Substitutions in a minibinder against a MarR family regulator

The starting design is a helical minibinder of 73 residues that lays its first and third helices against a MarR family DNA-binding transcriptional regulator from Bacillota. All structures and binding effects described here are computed, and none is measured.

Target sequence: MKDFNIDDSLGFIVAKTNYFMKTYFSKLIKDNGLNVTTEQWAILNAIYHNPGASQTDLARACLKDKTNVTRILDLLVKKGYVVRNIDINDRRIYSITLTEQGENALELLIEISNNANKACISDLNKDEYQELVRSLRIISSSIEKLL

Starting design: MTLLEAAEAAERAFDEWKKGKTEETTESLEKNIKILSSLVDEALASDDDSDEEEQAKDLKAILGYLMAALASN

Predicted complex (target, then binder):
Amino acid sequence: MKDFNIDDSLGFIVAKTNYFMKTYFSKLIKDNGLNVTTEQWAILNAIYHNPGASQTDLARACLKDKTNVTRILDLLVKKGYVVRNIDINDRRIYSITLTEQGENALELLIEISNNANKACISDLNKDEYQELVRSLRIISSSIEKLL
Amino acid sequence: MTLLEAAEAAERAFDEWKKGKTEETTESLEKNIKILSSLVDEALASDDDSDEEEQAKDLKAILGYLMAALASN
Repeated sequence: MKDFNIDDSLGFIVAKTNYFMKTYFSKLIKDNGLNVTTEQWAILNAIYHNPGASQTDLARACLKDKTNVTRILDLLVKKGYVVRNIDINDRRIYSITLTEQGENALELLIEISNNANKACISDLNKDEYQELVRSLRIISSSIEKLL
Repeated sequence: MTLLEAAEAAERAFDEWKKGKTEETTESLEKNIKILSSLVDEALASDDDSDEEEQAKDLKAILGYLMAALASN
């Protein structure tokens, strides 16, 4: 191979697409007056889909290490969006729940996320979108087997 | 200059460099990589858990690809 074509590199294309999608979503969150980062959104969304989850469960769901999840949860607690509940059987285990304020913020964030997703795929037809998602899932599954 | 503006400028410089790897397009790409790298380093140094810091982490990966492309030509 005599010439490296970075523009056709899967890694580069994925990295670039991810950067622009996250940046656009961050803009939409800010435009709607929410003081929530995209990382904080990911954790709130994980809590919504995993009610009563521990911090360990959330770390796995978000593909983040436990230290990172703890730091983000600390920020969300300070904002009044989540509460840590100490497990009665093991004081080192927390069950994470949303406050009413957190639920209200999440409802708006879900709506913003849906709008962002629509914008991201607006130039794709349904078949193109479905094939893209299918292919990305295959790649992810294949790599997981190799790790 | 914002991270987004620097990233867009670097991408345009890269697109022009791909069309023709001249001294002029190479110098433009090098300049824009240096500018973006400086802003990324600054944003990472803030350590403030902002979206800008997170965006800088993503852009560091992109800078790696751009630098690899430049070094191989």

At the centre, binder Ala7, Gln55, Asp58, Leu59 and Ile62 surround target Tyr19. To one side, binder Phe14, Tyr65 and Leu66 cover target Phe12. Salt bridges join binder Glu11 to target Lys16, binder Glu54 and Asp58 to target Lys22, and binder Asp49 to target Arg71. Each design is made from, and compared with, the best so far, called the parent sequence. Substitutions always refer to the binder.

The first design carries p.Tyr65Phe in helix 3, where tyrosine touches target Ile6, Gly11 and Phe12. When it is introduced, predicted binding is essentially unchanged, and the parent sequence stays. Phenylalanine keeps the same contacts, suggesting that the hydroxyl contributes little.

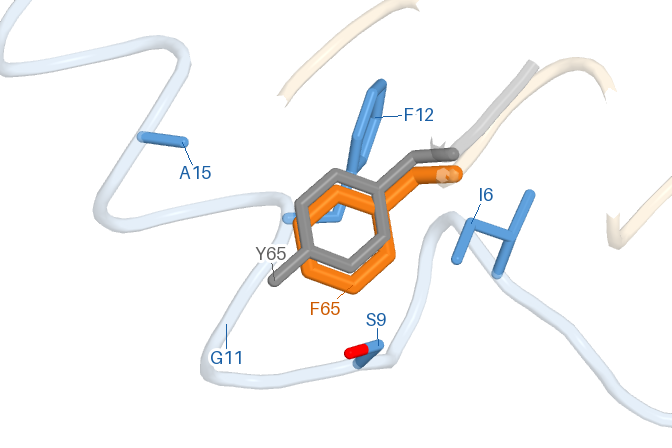
Close-up of p.Tyr65Phe, with the old side chain gray, the new one orange, and target residues including Ile6, Gly11 and Phe12 blue. These views use one predicted model apiece and draw its polar contacts as dashes; the discussion ignores those that don't recur across predictions.

In helix 1, p.Ala7Met replaces a small side chain resting against target Tyr19. Against the parent sequence, predicted binding is far stronger, and Met7 is carried forward. Methionine reaches target Lys16 and Phe20 as well as Tyr19, so its flexible, nonpolar chain probably fills space that alanine leaves empty.

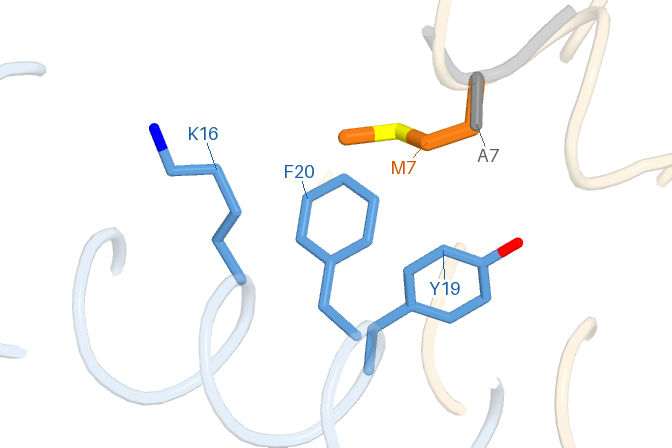
p.Ala7Met beside target Lys16, Tyr19 and Phe20.

The substitution p.Tyr65His changes the ring lying against target Ile6, Gly11 and Phe12. The predicted advantage goes to the parent sequence by a wide margin. Histidine meets the same residues, but its smaller, more polar ring presumably suits this nonpolar patch poorly.

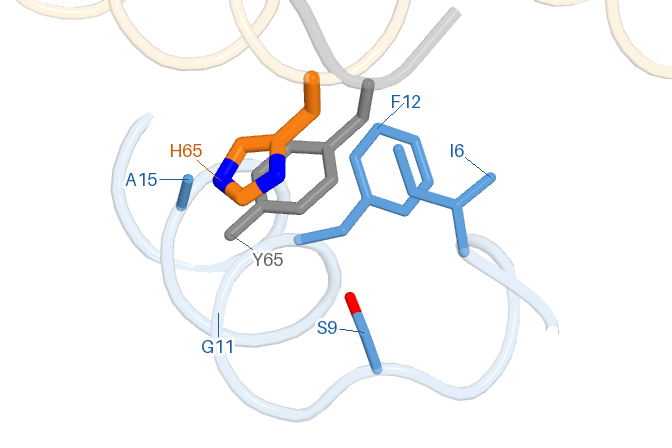
p.Tyr65His beside target Ile6, Gly11 and Phe12.

Next, p.Met7Val shortens the side chain spanning target Lys16, Tyr19 and Phe20. This is predicted to weaken binding. Valine touches only Tyr19, which suggests that nonpolar character is not enough without reach.

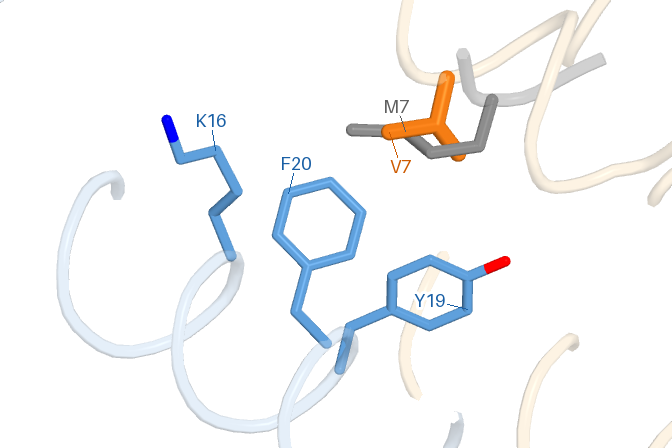
p.Met7Val with target Lys16, Tyr19 and Phe20.

In helix 3, p.Ile62Trp replaces a residue seated against target Ala15, Lys16 and Tyr19. With this substitution, affinity is expected to fall sharply. The complex cannot be modelled reliably, so the new contacts are unknown, but the indole may be too large for this central site.

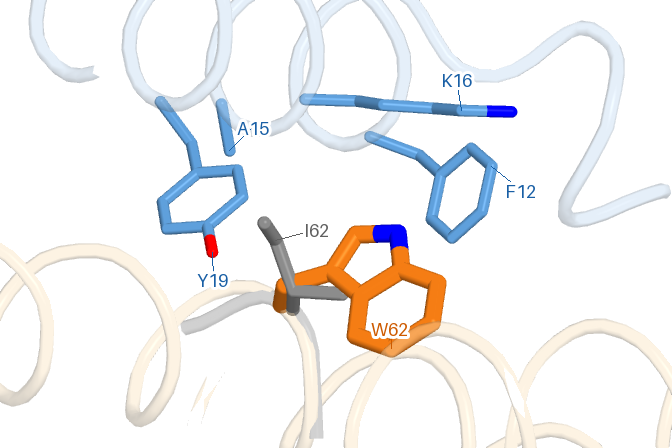
p.Ile62Trp among target Phe12, Ala15, Lys16 and Tyr19.

The design with p.Gln55Met alters another neighbour of target Tyr19. When it enters the parent sequence, predicted binding is weakened. Methionine touches target Tyr19, Lys22 and Thr23, while binder Glu54 loses its salt bridge to Lys22. The wider contact may come at the cost of disturbing a polar neighbourhood.

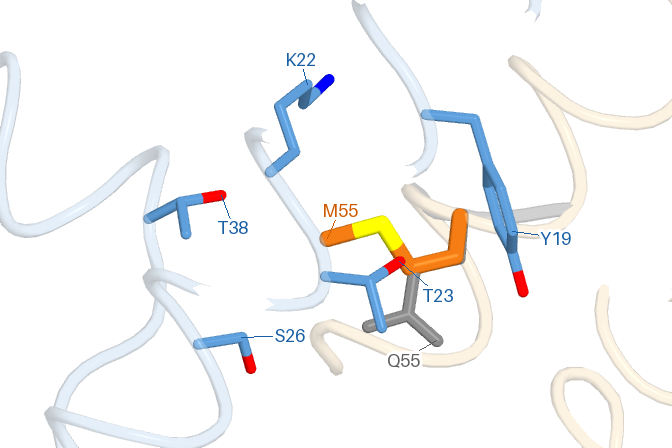
p.Gln55Met near target Tyr19, Lys22 and Thr23.

Near the start of helix 1, p.Leu3Ile changes a residue that only grazes target Tyr19. Compared with the parent sequence, modelled binding is far weaker. Isoleucine also just brushes Tyr19, but distant contacts shift. Binder Phe14 leaves target Ile6, and binder Lys18 loses its salt bridge to target Asp7, although binder Glu11, Gln55 and Ile62 gain contacts. A β-branched residue may alter how the helix sits, but the local contacts do not explain so large an effect.

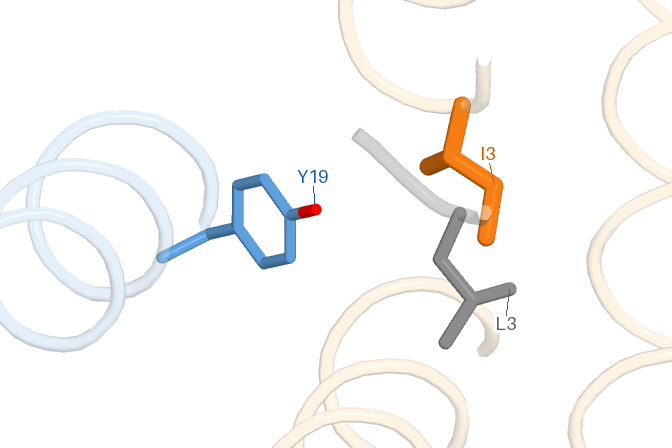
p.Leu3Ile beside target Tyr19.

With p.Ile62Tyr, a phenol ring replaces the branched chain touching target Ala15, Lys16 and Tyr19. The parent sequence has a large advantage in predicted binding. Tyrosine contacts target Phe12 and Lys16, giving up Ala15 and Tyr19. Together with the tryptophan result, this suggests a site too confined for large aromatic residues.

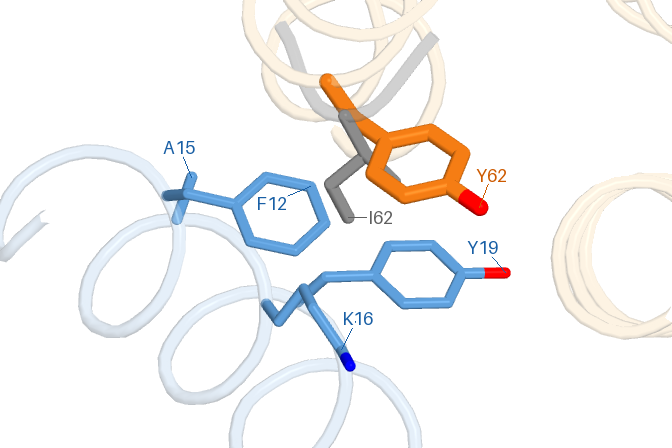
p.Ile62Tyr among target Phe12, Ala15, Lys16 and Tyr19.

The next design combines p.Asp49Leu + p.Glu52Leu + p.Asp58Lys + p.Leu66Lys. In the parent sequence, Asp49 meets target Arg71 and Leu75, Glu52 has no steady partner, Asp58 meets target Tyr19 and Lys22, and Leu66 touches target Phe12. The combination is predicted to weaken binding greatly, and no dependable arrangement of the complex emerges. Binder Lys58 might repel target Lys22, and binder Lys66 would put charge on a nonpolar patch, but no single substitution can be blamed.

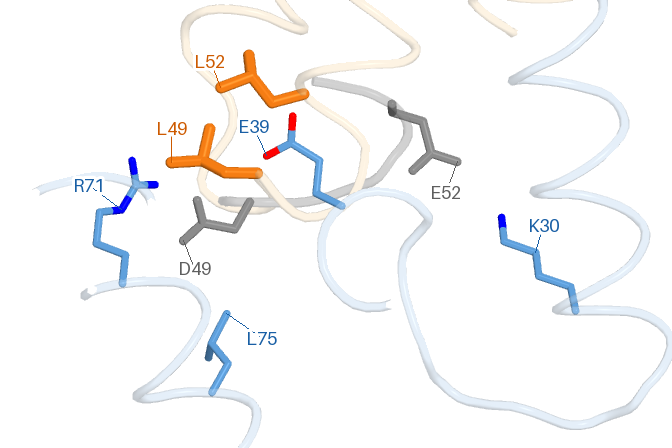
p.Asp49Leu + p.Glu52Leu, laid onto the parent sequence's pose, near target Lys30, Glu39, Arg71 and Leu75.

In helix 1, p.Glu11Phe replaces a glutamate that pairs with target Lys16 and touches target Phe20. With this change, affinity is expected to decrease. The ring meets target Phe12, Lys16 and Phe20, but the salt bridge disappears, and binder Met7 and Ile62 both lose contact with Lys16. These losses apparently outweigh the added aromatic contact.

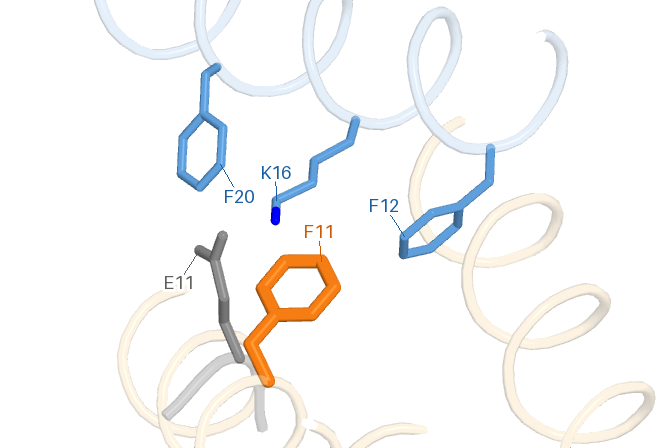
p.Glu11Phe beside target Phe12, Lys16 and Phe20.

The substitution p.Tyr65Leu puts an aliphatic chain where the ring covers target Ile6, Gly11 and Phe12. Once it is introduced, computed binding is weakened. Leucine retains only Phe12, and binder Lys57 comes near the like charge of target Arg71. The variants at position 65 together point to a preference for a broad, largely nonpolar ring.

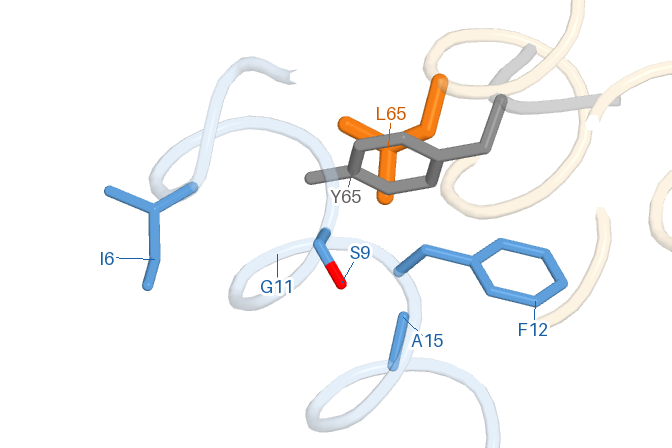
p.Tyr65Leu with target Ile6, Gly11 and Phe12.

In the loop before helix 3, p.Asp49Leu alone replaces an aspartate that forms a salt bridge with target Arg71 and touches target Leu75. Relative to the parent sequence, predicted binding is stronger, and Leu49 is carried forward. Leucine lies against both residues, the backbone of binder Asp47 gains a hydrogen bond to Arg71, and binder Leu4 reaches target Tyr19. Covering Leu75 and the aliphatic stem of Arg71 seems to be worth more than the original charge pair.

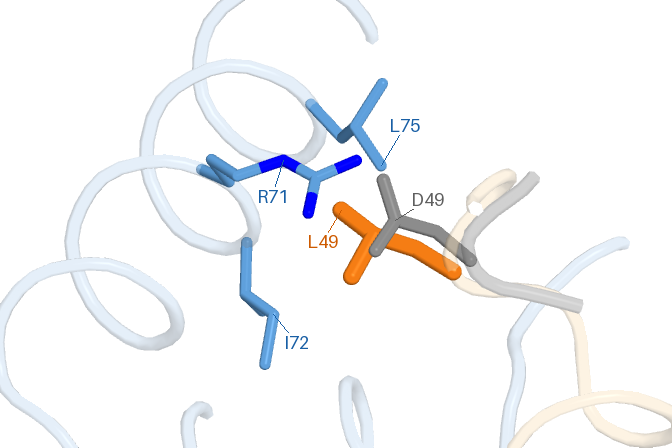
p.Asp49Leu near target Arg71, Ile72 and Leu75.

On this parent sequence, p.Met7Ala trims the side chain contacting target Lys16, Tyr19 and Phe20. The predicted binding advantage lies with the parent sequence. Alanine keeps only Tyr19, while binder Leu4 loses target Phe20 and binder Asp51 sits less closely against target Ser26. As with valine, uncovering Phe20 is a likely cost.

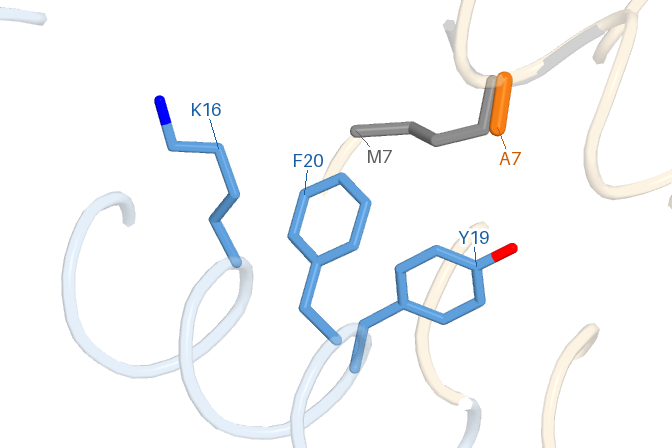
p.Met7Ala beside target Lys16, Tyr19 and Phe20.

The design with p.Leu66Ile moves the branch point of a side chain touching target Phe12. This has no appreciable effect on predicted binding, and Leu66 stays. Isoleucine also touches Phe12, so either nonpolar shape appears adequate.

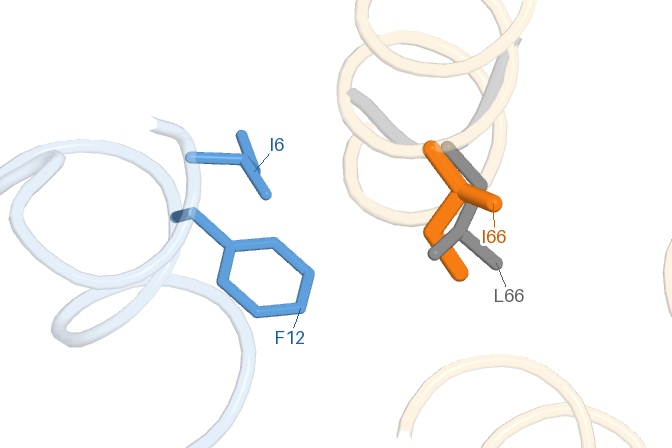
p.Leu66Ile near target Ile6 and Phe12.

Now p.Glu11Phe is made in the presence of Leu49, again replacing the salt bridge partner of target Lys16. Affinity is predicted to decrease. Phenylalanine meets target Phe12, Lys16 and Phe20, but binder Met7 loses Lys16, and binder Leu4 loses target Tyr19 and Phe20. New polar contacts from binder Asp51 and Glu54 do not appear to compensate. The ring may compete with Met7 for space.

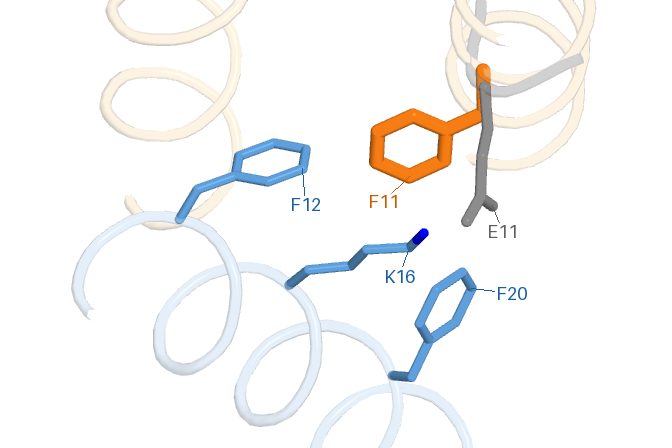
p.Glu11Phe with target Phe12, Lys16 and Phe20.

At the start of helix 3, p.Asp51Pro replaces an aspartate that forms hydrogen bonds with target Ser26 and Thr38 and touches target Thr37. When it is introduced, modelled binding is essentially unchanged, and Asp51 is retained. Proline touches only Thr37, but the backbone of binder Leu49 gains a hydrogen bond to target Gln40. This bond, and the ease with which proline fits a helix's first turn, may offset the losses.

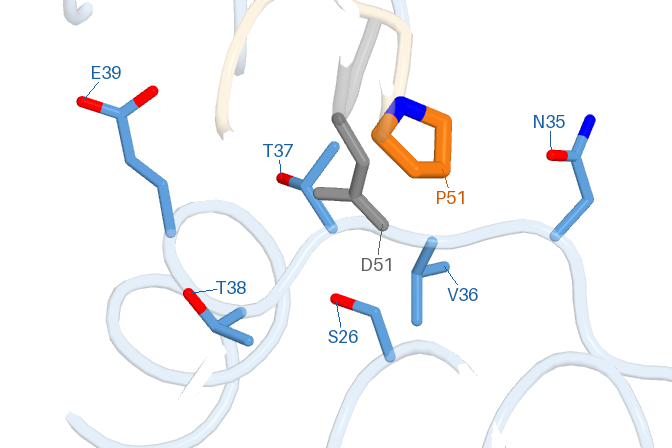
p.Asp51Pro near target Ser26, Thr37 and Thr38.

Another design combines p.Met7Ala + p.Glu8Met + p.Glu11Phe + p.Ala61Ile. Beforehand, binder Met7 spans target Lys16, Tyr19 and Phe20, binder Glu11 pairs with Lys16, and binder Glu8 and Ala61 make no lasting target contact. Against the parent sequence, predicted binding is stronger, and all four substitutions are carried forward.

Binder Ala7 now touches target Tyr19, Met8 covers target Phe20, Phe11 spans target Lys16, Tyr19 and Phe20, and Ile61 merely skims target Ala15. Binder Phe14 and Lys21 also gain contacts with target Asp7. Since p.Met7Ala and p.Glu11Phe each weaken predicted binding alone, context evidently matters. Alanine may make room for the ring to take over methionine's former contacts, although the contributions of Met8 and Ile61 are not isolated.

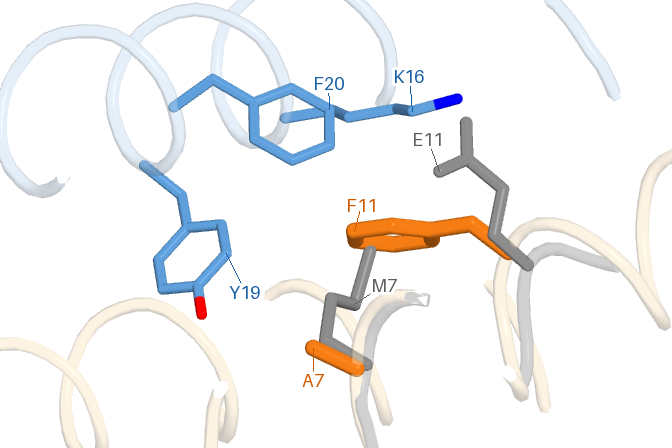
p.Met7Ala + p.Glu11Phe beside target Lys16, Tyr19 and Phe20.

In the resulting parent sequence, p.Asp51Pro again replaces the aspartate bonded to target Ser26 and Thr38. Predicted binding is about tied, and Asp51 stays. Proline touches target Thr37, and the bond from binder Leu49 to target Gln40 reappears. Binder Glu54 loses its salt bridge to target Lys22 but also leaves the like-charged target Glu39, so gains and losses plausibly cancel.

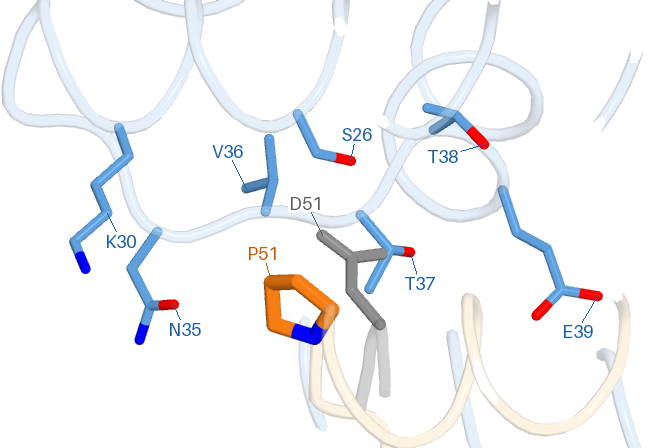
p.Asp51Pro with target Ser26, Lys30, Thr37 and Thr38.

The best design overall differs from the start by p.Glu8Met + p.Glu11Phe + p.Asp49Leu + p.Ala61Ile. Its interface is modelled with confidence, and its predicted binding is far stronger than that of the starting design.

Final design: MTLLEAAMAAFRAFDEWKKGKTEETTESLEKNIKILSSLVDEALASDDLSDEEEQAKDLKIILGYLMAALASN

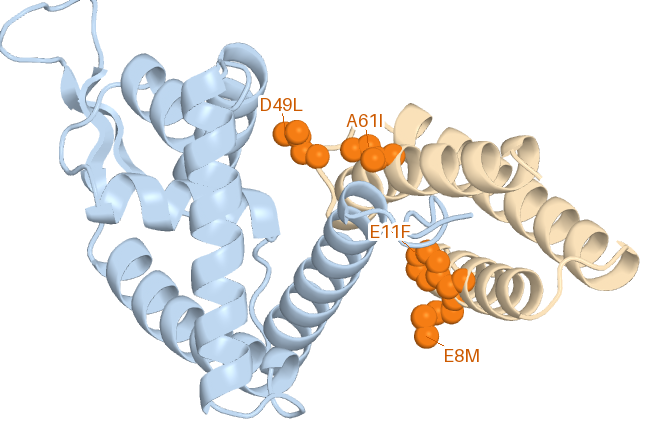
The whole final complex, with the target pale blue, the binder pale orange, and side chains that differ from the start as orange spheres.

For this target, the predictions favor nonpolar cover over Lys16, Tyr19 and Phe20. Binder Met7 supplies it alongside Glu11, and the set of Ala7, Met8, Phe11 and Ile61 fares better still. In helix 3, they favor isoleucine at position 62, tyrosine or phenylalanine at 65, and leucine or isoleucine at 66, the last two positions lying against target Phe12. Leucine at binder position 49 suits target Arg71 and Leu75. The best design keeps polar Glu54, Gln55 and Asp58 around target Tyr19 and Lys22, while position 51 accepts aspartate or proline.

The predictions disfavor large aromatic residues at binder position 62, histidine or leucine at 65, methionine at 55 and isoleucine at 3. They also disfavor shortening Met7 or introducing Phe11 in isolation, so these neighbouring positions are best chosen together.